Student: The target is a LuxR-family two-component transcriptional regulator from Sphingomonadaceae, or possibly one domain of it: MKHVYVVDDDRDVRCSISFMLGAAGIHSRPFVSGEDLLDSVKELDPGCVLLDLRMPDLDGFQVMGALSERGVDWPVVVMTGHGEVPIAVRAMKMGAVDFLEKPFDESVLLAGLDRGFEMLEHRGEKRRAVLAARERIDLLTAREREVLEGLMRGLSNKLIARDLDISLRTVEMHRANMMSRLQVRNLAEALTLAVQAGMTPPSD

The starting design is an 80-residue minibinder: MSREERRRQLLRYLKEFLEEIKEEYGPDSPPAYYLERLLNAKTEEEGERILEEAYEEMPPDQYQYVMQFRALMRFYWSLE

Folding the sequences together gives this model.
Amino acid sequence: MKHVYVVDDDRDVRCSISFMLGAAGIHSRPFVSGEDLLDSVKELDPGCVLLDLRMPDLDGFQVMGALSERGVDWPVVVMTGHGEVPIAVRAMKMGAVDFLEKPFDESVLLAGLDRGFEMLEHRGEKRRAVLAARERIDLLTAREREVLEGLMRGLSNKLIARDLDISLRTVEMHRANMMSRLQVRNLAEALTLAVQAGMTPPSD
Amino acid sequence: MSREERRRQLLRYLKEFLEEIKEEYGPDSPPAYYLERLLNAKTEEEGERILEEAYEEMPPDQYQYVMQFRALMRFYWSLE
Repeated sequence: MKHVYVVDDDRDVRCSISFMLGAAGIHSRPFVSGEDLLDSVKELDPGCVLLDLRMPDLDGFQVMGALSERGVDWPVVVMTGHGEVPIAVRAMKMGAVDFLEKPFDESVLLAGLDRGFEMLEHRGEKRRAVLAARERIDLLTAREREVLEGLMRGLSNKLIARDLDISLRTVEMHRANMMSRLQVRNLAEALTLAVQAGMTPPSD
Repeated sequence: MSREERRRQLLRYLKEFLEEIKEEYGPDSPPAYYLERLLNAKTEEEGERILEEAYEEMPPDQYQYVMQFRALMRFYWSLE
């Protein structure tokens, strides 16, 4: 299911892109403005955003920033009417996966979207890996999780025992059970999994 | 603006981008390493080989840099 969201205030551009994508068997959904897209993101499936940089009110850079603030990590391919170097570099540094200089033909459009779909799949794989790591961490008991958090802070077993007000032997037991439950071979693997899951050590 | 001027301007911006990456991830980080190699490439063919290597070697959380470098280097080479 490949979704393309076309954001451009120019109807002729939206229609031309819709025609080219339709000819290639790609479904697209047009948006007249960045605000139109942003109002809809919660209802949309993940997809590639084809985004004009020059729009009235909310320009393409502002749209990219707003997507980021909302935690929307959909790949963005930007469109520009001029191949101005500072504009292209800024878009890429803000996280665009490609840029297209208007006017572009079908082959250029499809190549840019292929980069977007490639990134979409990559980010989907990463997201699935995070969720899998979280599911494994969620199997831990509360004490096992507290021990893991102490280890993420770089604390010795003795310091963890003091902080949790339990014996050193009890910390060693929870650590062993945590390692077994996570099915990891060593501390480095446990810490890697914790970072994958998005755990942060508690501040002091 | 001439193609030659645009090419020189893009090179300056790419060097600035490299310094920003070095500040964020360190001078020995994968994205810094590959962008520096791309900027030193003598031919487009050599650059494409570097990009293929980057595609295989870039850590997953920095993979987006491969896409960004490919787009910017394509732009740079188009201005020859």

Where do they meet?

Tutor: Binder helices 1 and 4 lie against a hydrophobic target patch around V85, V89 and M92, with helix 4 extending past the strand residues D98 and F99 to the helix bearing R115, M119 and H122. Residues numbered above 80 are the target's, and the rest are the binder's. All structures and binding outcomes here are computed predictions, not measurements. Each step is compared with the baseline, the best design so far.

Student: Take R to N at position 6, L to A at position 10 and M to I at position 67 together. Are they expected to enhance or reduce affinity?

Tutor: To reduce it sharply. In helix 1, R6 hydrogen-bonds to the target's G83 backbone, whereas N6 only grazes V85, which A10 still touches. In helix 4, I67 keeps E118 and M119 but loses methionine's contacts with V97 and R115. Shorter reach may be the problem, but no single mutation can be blamed.

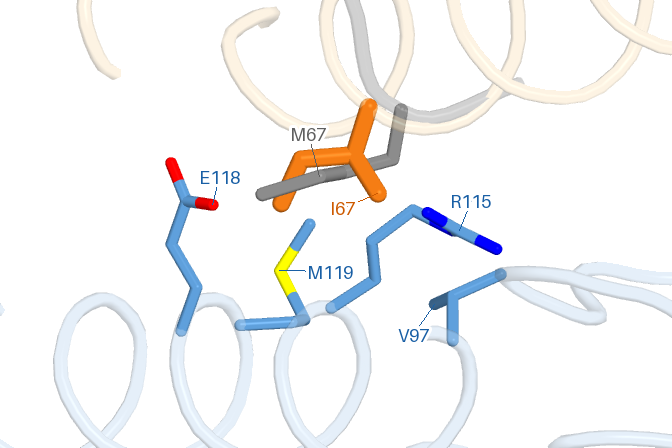
M to I at position 67 beside V97, R115, E118 and M119, with the old side chain gray, the new one orange and target residues blue. Here and below, any dashes link polar atoms that lie close in one sampled model; the text goes by what most predictions agree on, which may be fewer bonds.

Student: Is F to K at position 17, with E to D at position 20 and Y to N at position 63, an upgrade?

Tutor: No, it's a large predicted downgrade. In the baseline, F17 rests against the target's K93, E20 forms a salt bridge with it, and Y63 engages E118, M119 and H122. The variant has no reliable placement, so its contacts can't be read. Removing two aromatic rings and putting lysine near lysine could both contribute.

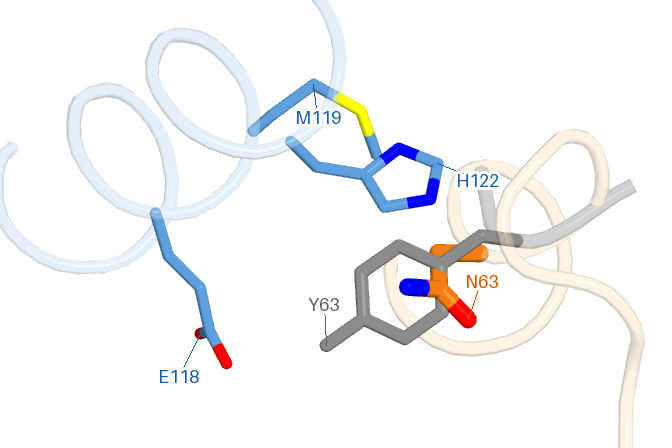
Y to N at position 63 near target E118, M119 and H122, with the variant laid onto the earlier pose.

Student: Does Y to E at position 13 improve recognition of the target?

Tutor: Yes, predicted recognition improves, and this becomes the baseline. In helix 1, tyrosine lies against target V85, P86 and V89, while glutamate touches only V89. The contacts don't explain the gain, though a negative charge may suit the neighborhood of K93.

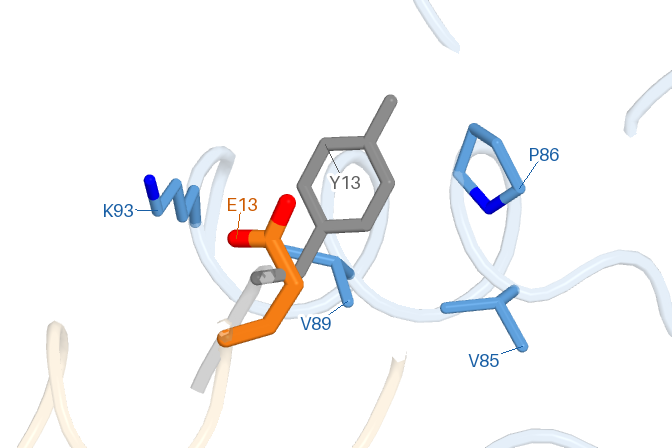
Y to E at position 13, with target V85, P86, V89 and K93.

Student: Before I order L to F at position 51, does it hurt binding?

Tutor: Yes, predicted binding suffers badly. From helix 3, L51 leans on the target's R115, but phenylalanine finds no lasting contact. The Y63 hydrogen bond to E118 and the R70 salt bridge to D98 also disappear, suggesting that the larger ring disturbs how neighboring helix 4 sits.

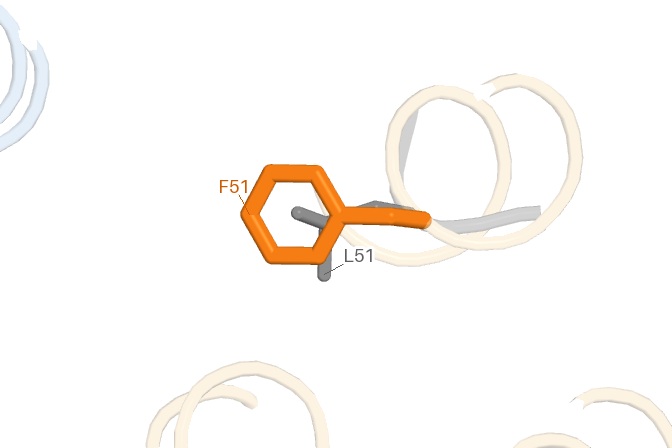
L to F at position 51, with the old binder laid onto the new pose and no target residue close enough to draw.

Student: How does R to H at position 74 look for binding?

Tutor: Very poor, with a steep predicted decline. R74, in helix 4, forms a salt bridge with the target's D98 and a hydrogen bond to the F99 backbone. Histidine makes neither, and R70 loses D98 too. Being shorter and mostly uncharged, histidine probably cannot bridge to this strand.

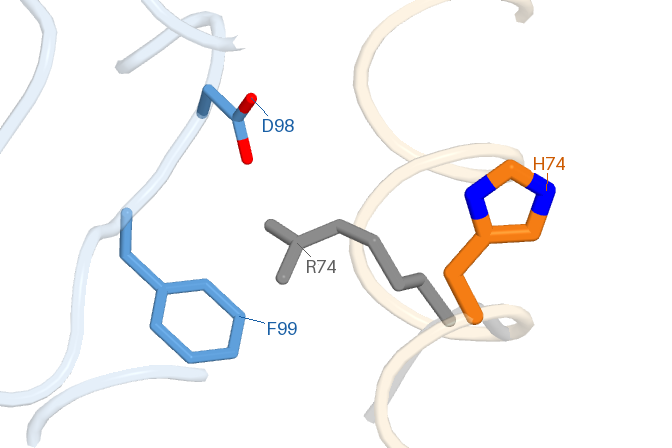
R to H at position 74, with target D98 and F99.

Student: Is F to Y at position 75 expected to enhance or reduce affinity?

Tutor: To reduce it. F75, in helix 4, nestles among target G83, E84, V85, A88 and F99. Tyrosine retains the last three and hydrogen-bonds to the G83 backbone. That bond may not repay the cost of bringing a hydroxyl out of water into mostly nonpolar surroundings.

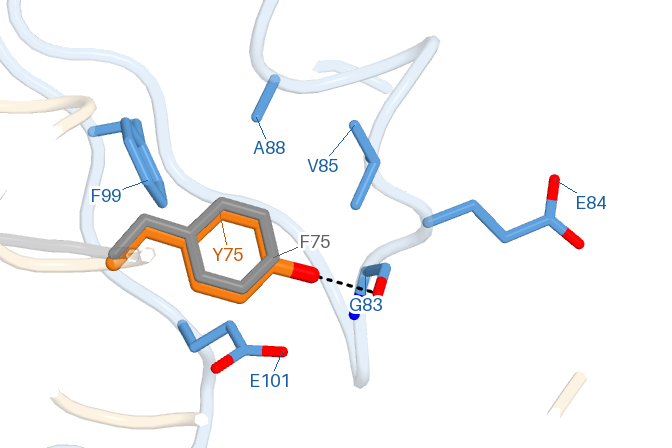
F to Y at position 75, with target G83, E84, V85, A88, F99 and E101.

Student: Is L to I at position 72 an upgrade over the baseline?

Tutor: No, it's a major predicted downgrade. Leucine reaches target A88, V89 and M92 from helix 4, while isoleucine reaches only M92, and M67 slips off V97 and R115. The two are isomers, but isoleucine branches nearer the backbone, so shape seems to matter as much as hydrophobicity.

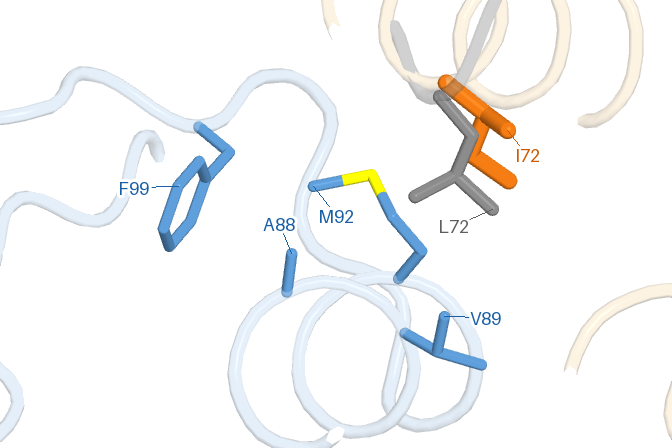
L to I at position 72, with target A88, V89, M92 and F99.

Student: Does M to L at position 58 improve recognition?

Tutor: Yes, it's predicted to, and it is carried forward. Either way, this loop residue hydrogen-bonds to the target's H122 through its backbone, and the R70 salt bridge to D98 actually disappears. The contacts don't account for the improvement, though leucine might steady the loop from within.

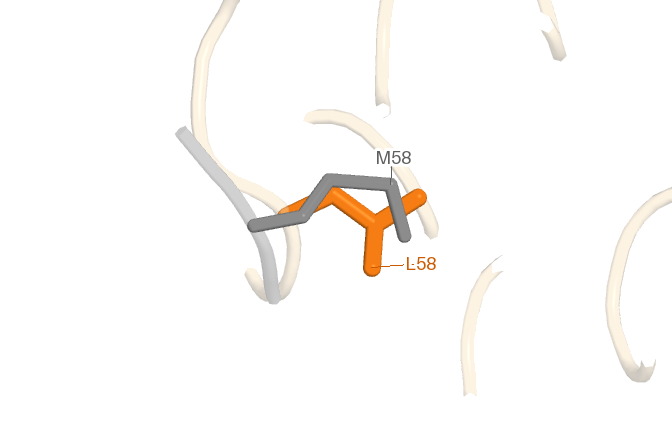
M to L at position 58, with no target residue close enough to draw.

Student: Would Y to H at position 55 hurt binding?

Tutor: Yes, severely, according to the prediction. Y55, in helix 3, lies against target E118 and H122, and its backbone hydrogen-bonds to H122. Histidine merely brushes E118. L58 also loses its bond to H122, and P60 leaves R123 and K126, so the larger ring probably supports this whole corner.

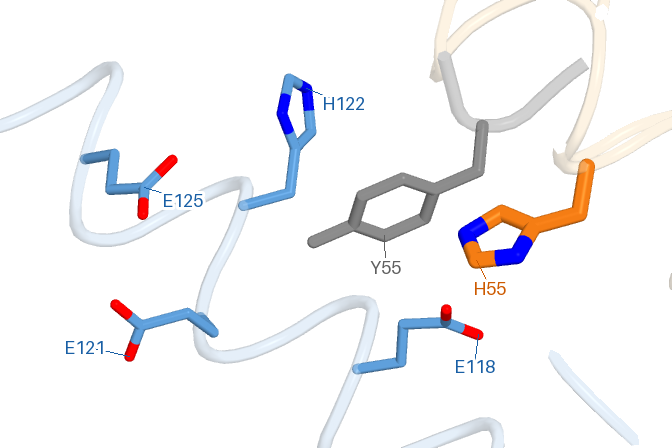
Y to H at position 55, with target E118, E121, H122 and E125.

Student: How does E to N at position 48 look?

Tutor: Unremarkable, with predicted binding about unchanged, so the baseline stays. Asparagine gives up the salt bridge from helix 3 to the target's R115 and hardly touches it. Meanwhile R70 regains D98, which may compensate, or the original pair may simply contribute little.

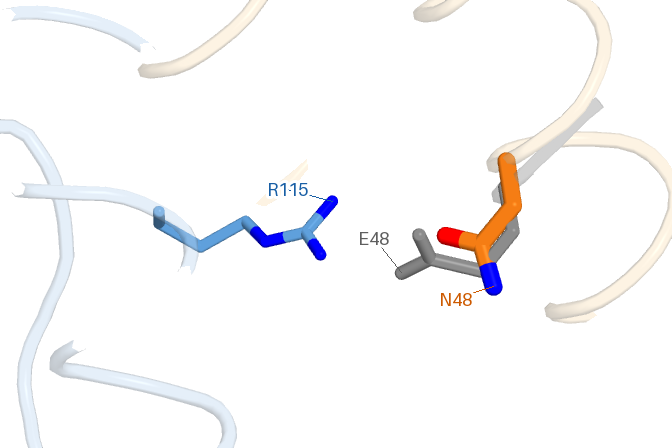
E to N at position 48, with target R115.

Student: Is Q to Y at position 68 expected to enhance or reduce affinity?

Tutor: To reduce it. From helix 4, Q68 touches the target's M92 and hydrogen-bonds to the backbones of M92 and A96. Tyrosine contacts M92 and K93 but makes neither bond. The binder shifts, and R6, Q9 and L10 all leave V85, as though the ring were too bulky here.

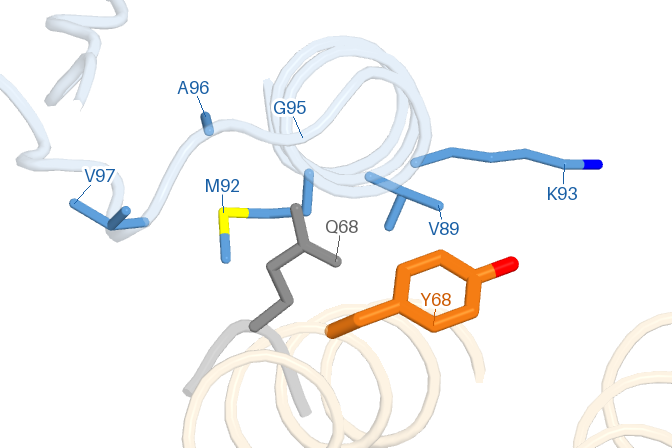
Q to Y at position 68, with target V89, M92, K93, G95, A96 and V97.

Student: Is F to R at position 75 an upgrade?

Tutor: No, it's a predicted downgrade. Arginine keeps the target's F99, hydrogen-bonds to the G83 backbone and pairs with E101, but abandons V85 and A88. Like tyrosine, it adds polar bonds and still fares worse, suggesting this spot prefers a wholly nonpolar ring.

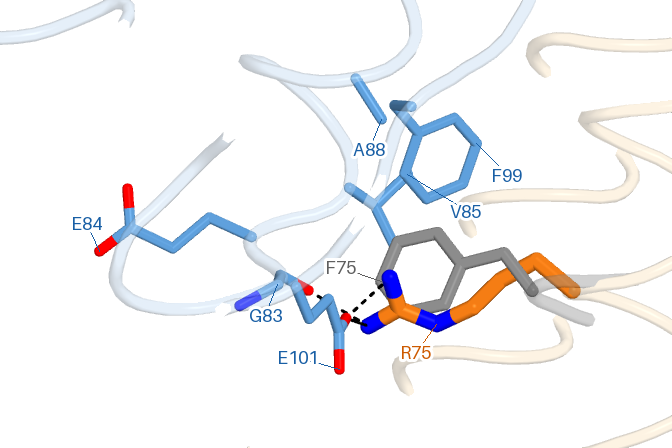
F to R at position 75, with target G83, E84, V85, A88, F99 and E101.

Student: Do Q to Y at position 9, L to I at position 10 and F to W at position 17 together improve recognition?

Tutor: Yes, predicted recognition improves, and all three join the baseline. Y9 adds target V89 to glutamine's contacts with V85 and P86, while I10 stays on V85. F17 has no persistent contact in the outgoing baseline, but W17 reaches M92 and K93. E13 also gains a salt bridge to K93. Fuller coverage by helix 1 plausibly helps, though the credit can't be divided.

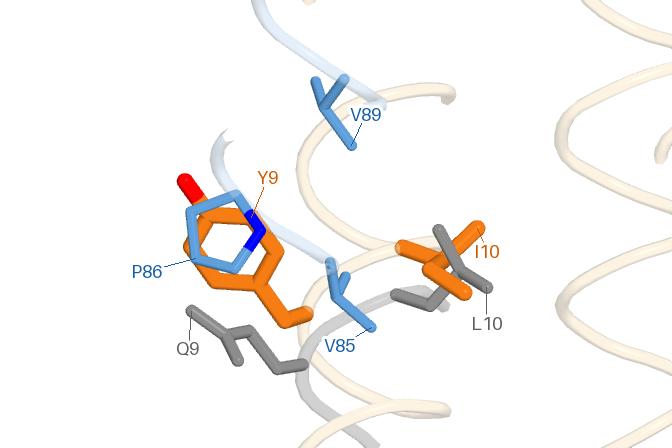
Q to Y at position 9 and L to I at position 10, with target V85, P86 and V89.

Student: Before I order M to Y at position 67, does it hurt binding?

Tutor: No, it's predicted to be essentially neutral, and it isn't kept. Tyrosine holds on to the target's R115 but trades V97 and M119 for contact and a hydrogen bond with D98. Elsewhere D61 gains H122 and K126, while Y55 loses H122 and E48 loses its salt bridge. The exchanges seem to cancel.

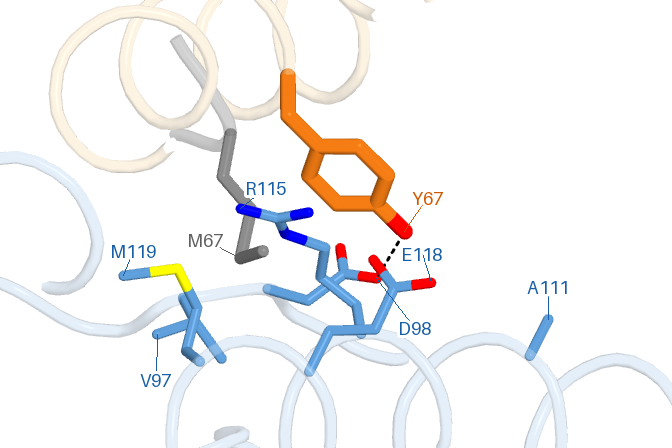
M to Y at position 67, with target V97, D98, A111, R115, E118 and M119.

Student: How does Q to S at position 68 look for binding?

Tutor: Much the same in the prediction, so glutamine stays. Serine loses the hydrogen bond to the target's M92 backbone but still touches M92 and bonds to the A96 backbone. Given tyrosine's result, modest size and the A96 bond may be what count.

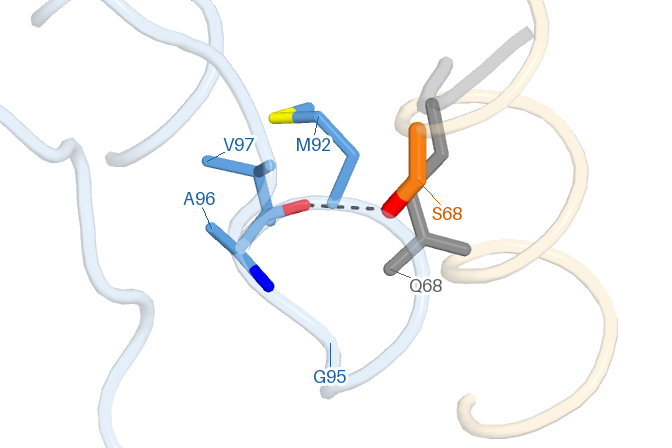
Q to S at position 68, with target M92, G95, A96 and V97.

Student: Which design comes out best overall?

Tutor: The one with Y9, I10, E13, W17 and L58. It is predicted to bind far better than the start, and its interface is modelled with confidence: MSREERRRYILRELKEWLEEIKEEYGPDSPPAYYLERLLNAKTEEEGERILEEAYEELPPDQYQYVMQFRALMRFYWSLE

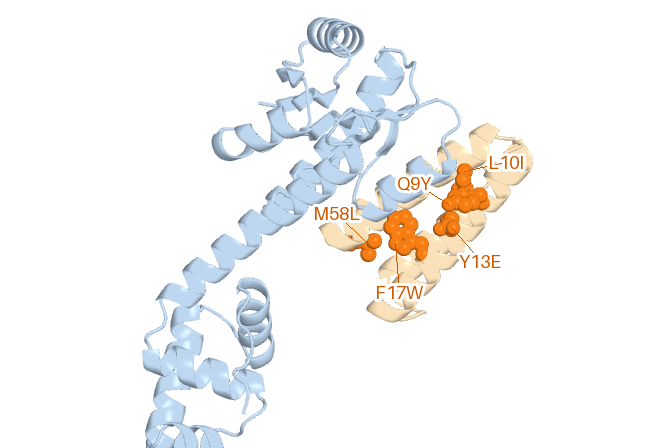
The final complex, with the target pale blue, the binder pale orange and side chains that differ from the start as orange spheres.

Student: So what does this target want from a binder?

Tutor: The predictions favor well-fitted nonpolar side chains over target V85, V89, M92 and F99, particularly binder L72 and F75. Helix 1 does well with glutamate at 13 and with Y9, I10 and W17 as a set. The target's D98 and F99 backbone suit a long, positive R74, and the loop at A96 suits glutamine or serine at 68. Around the helix carrying R115 and H122, the predictions favor L51, Y55 and L58, while positions 48 and 67 allow some latitude.

They disfavor extra bulk at 51 or 68, isoleucine at 72, histidine at 55 or 74, and polar groups at 75, even when those add hydrogen bonds.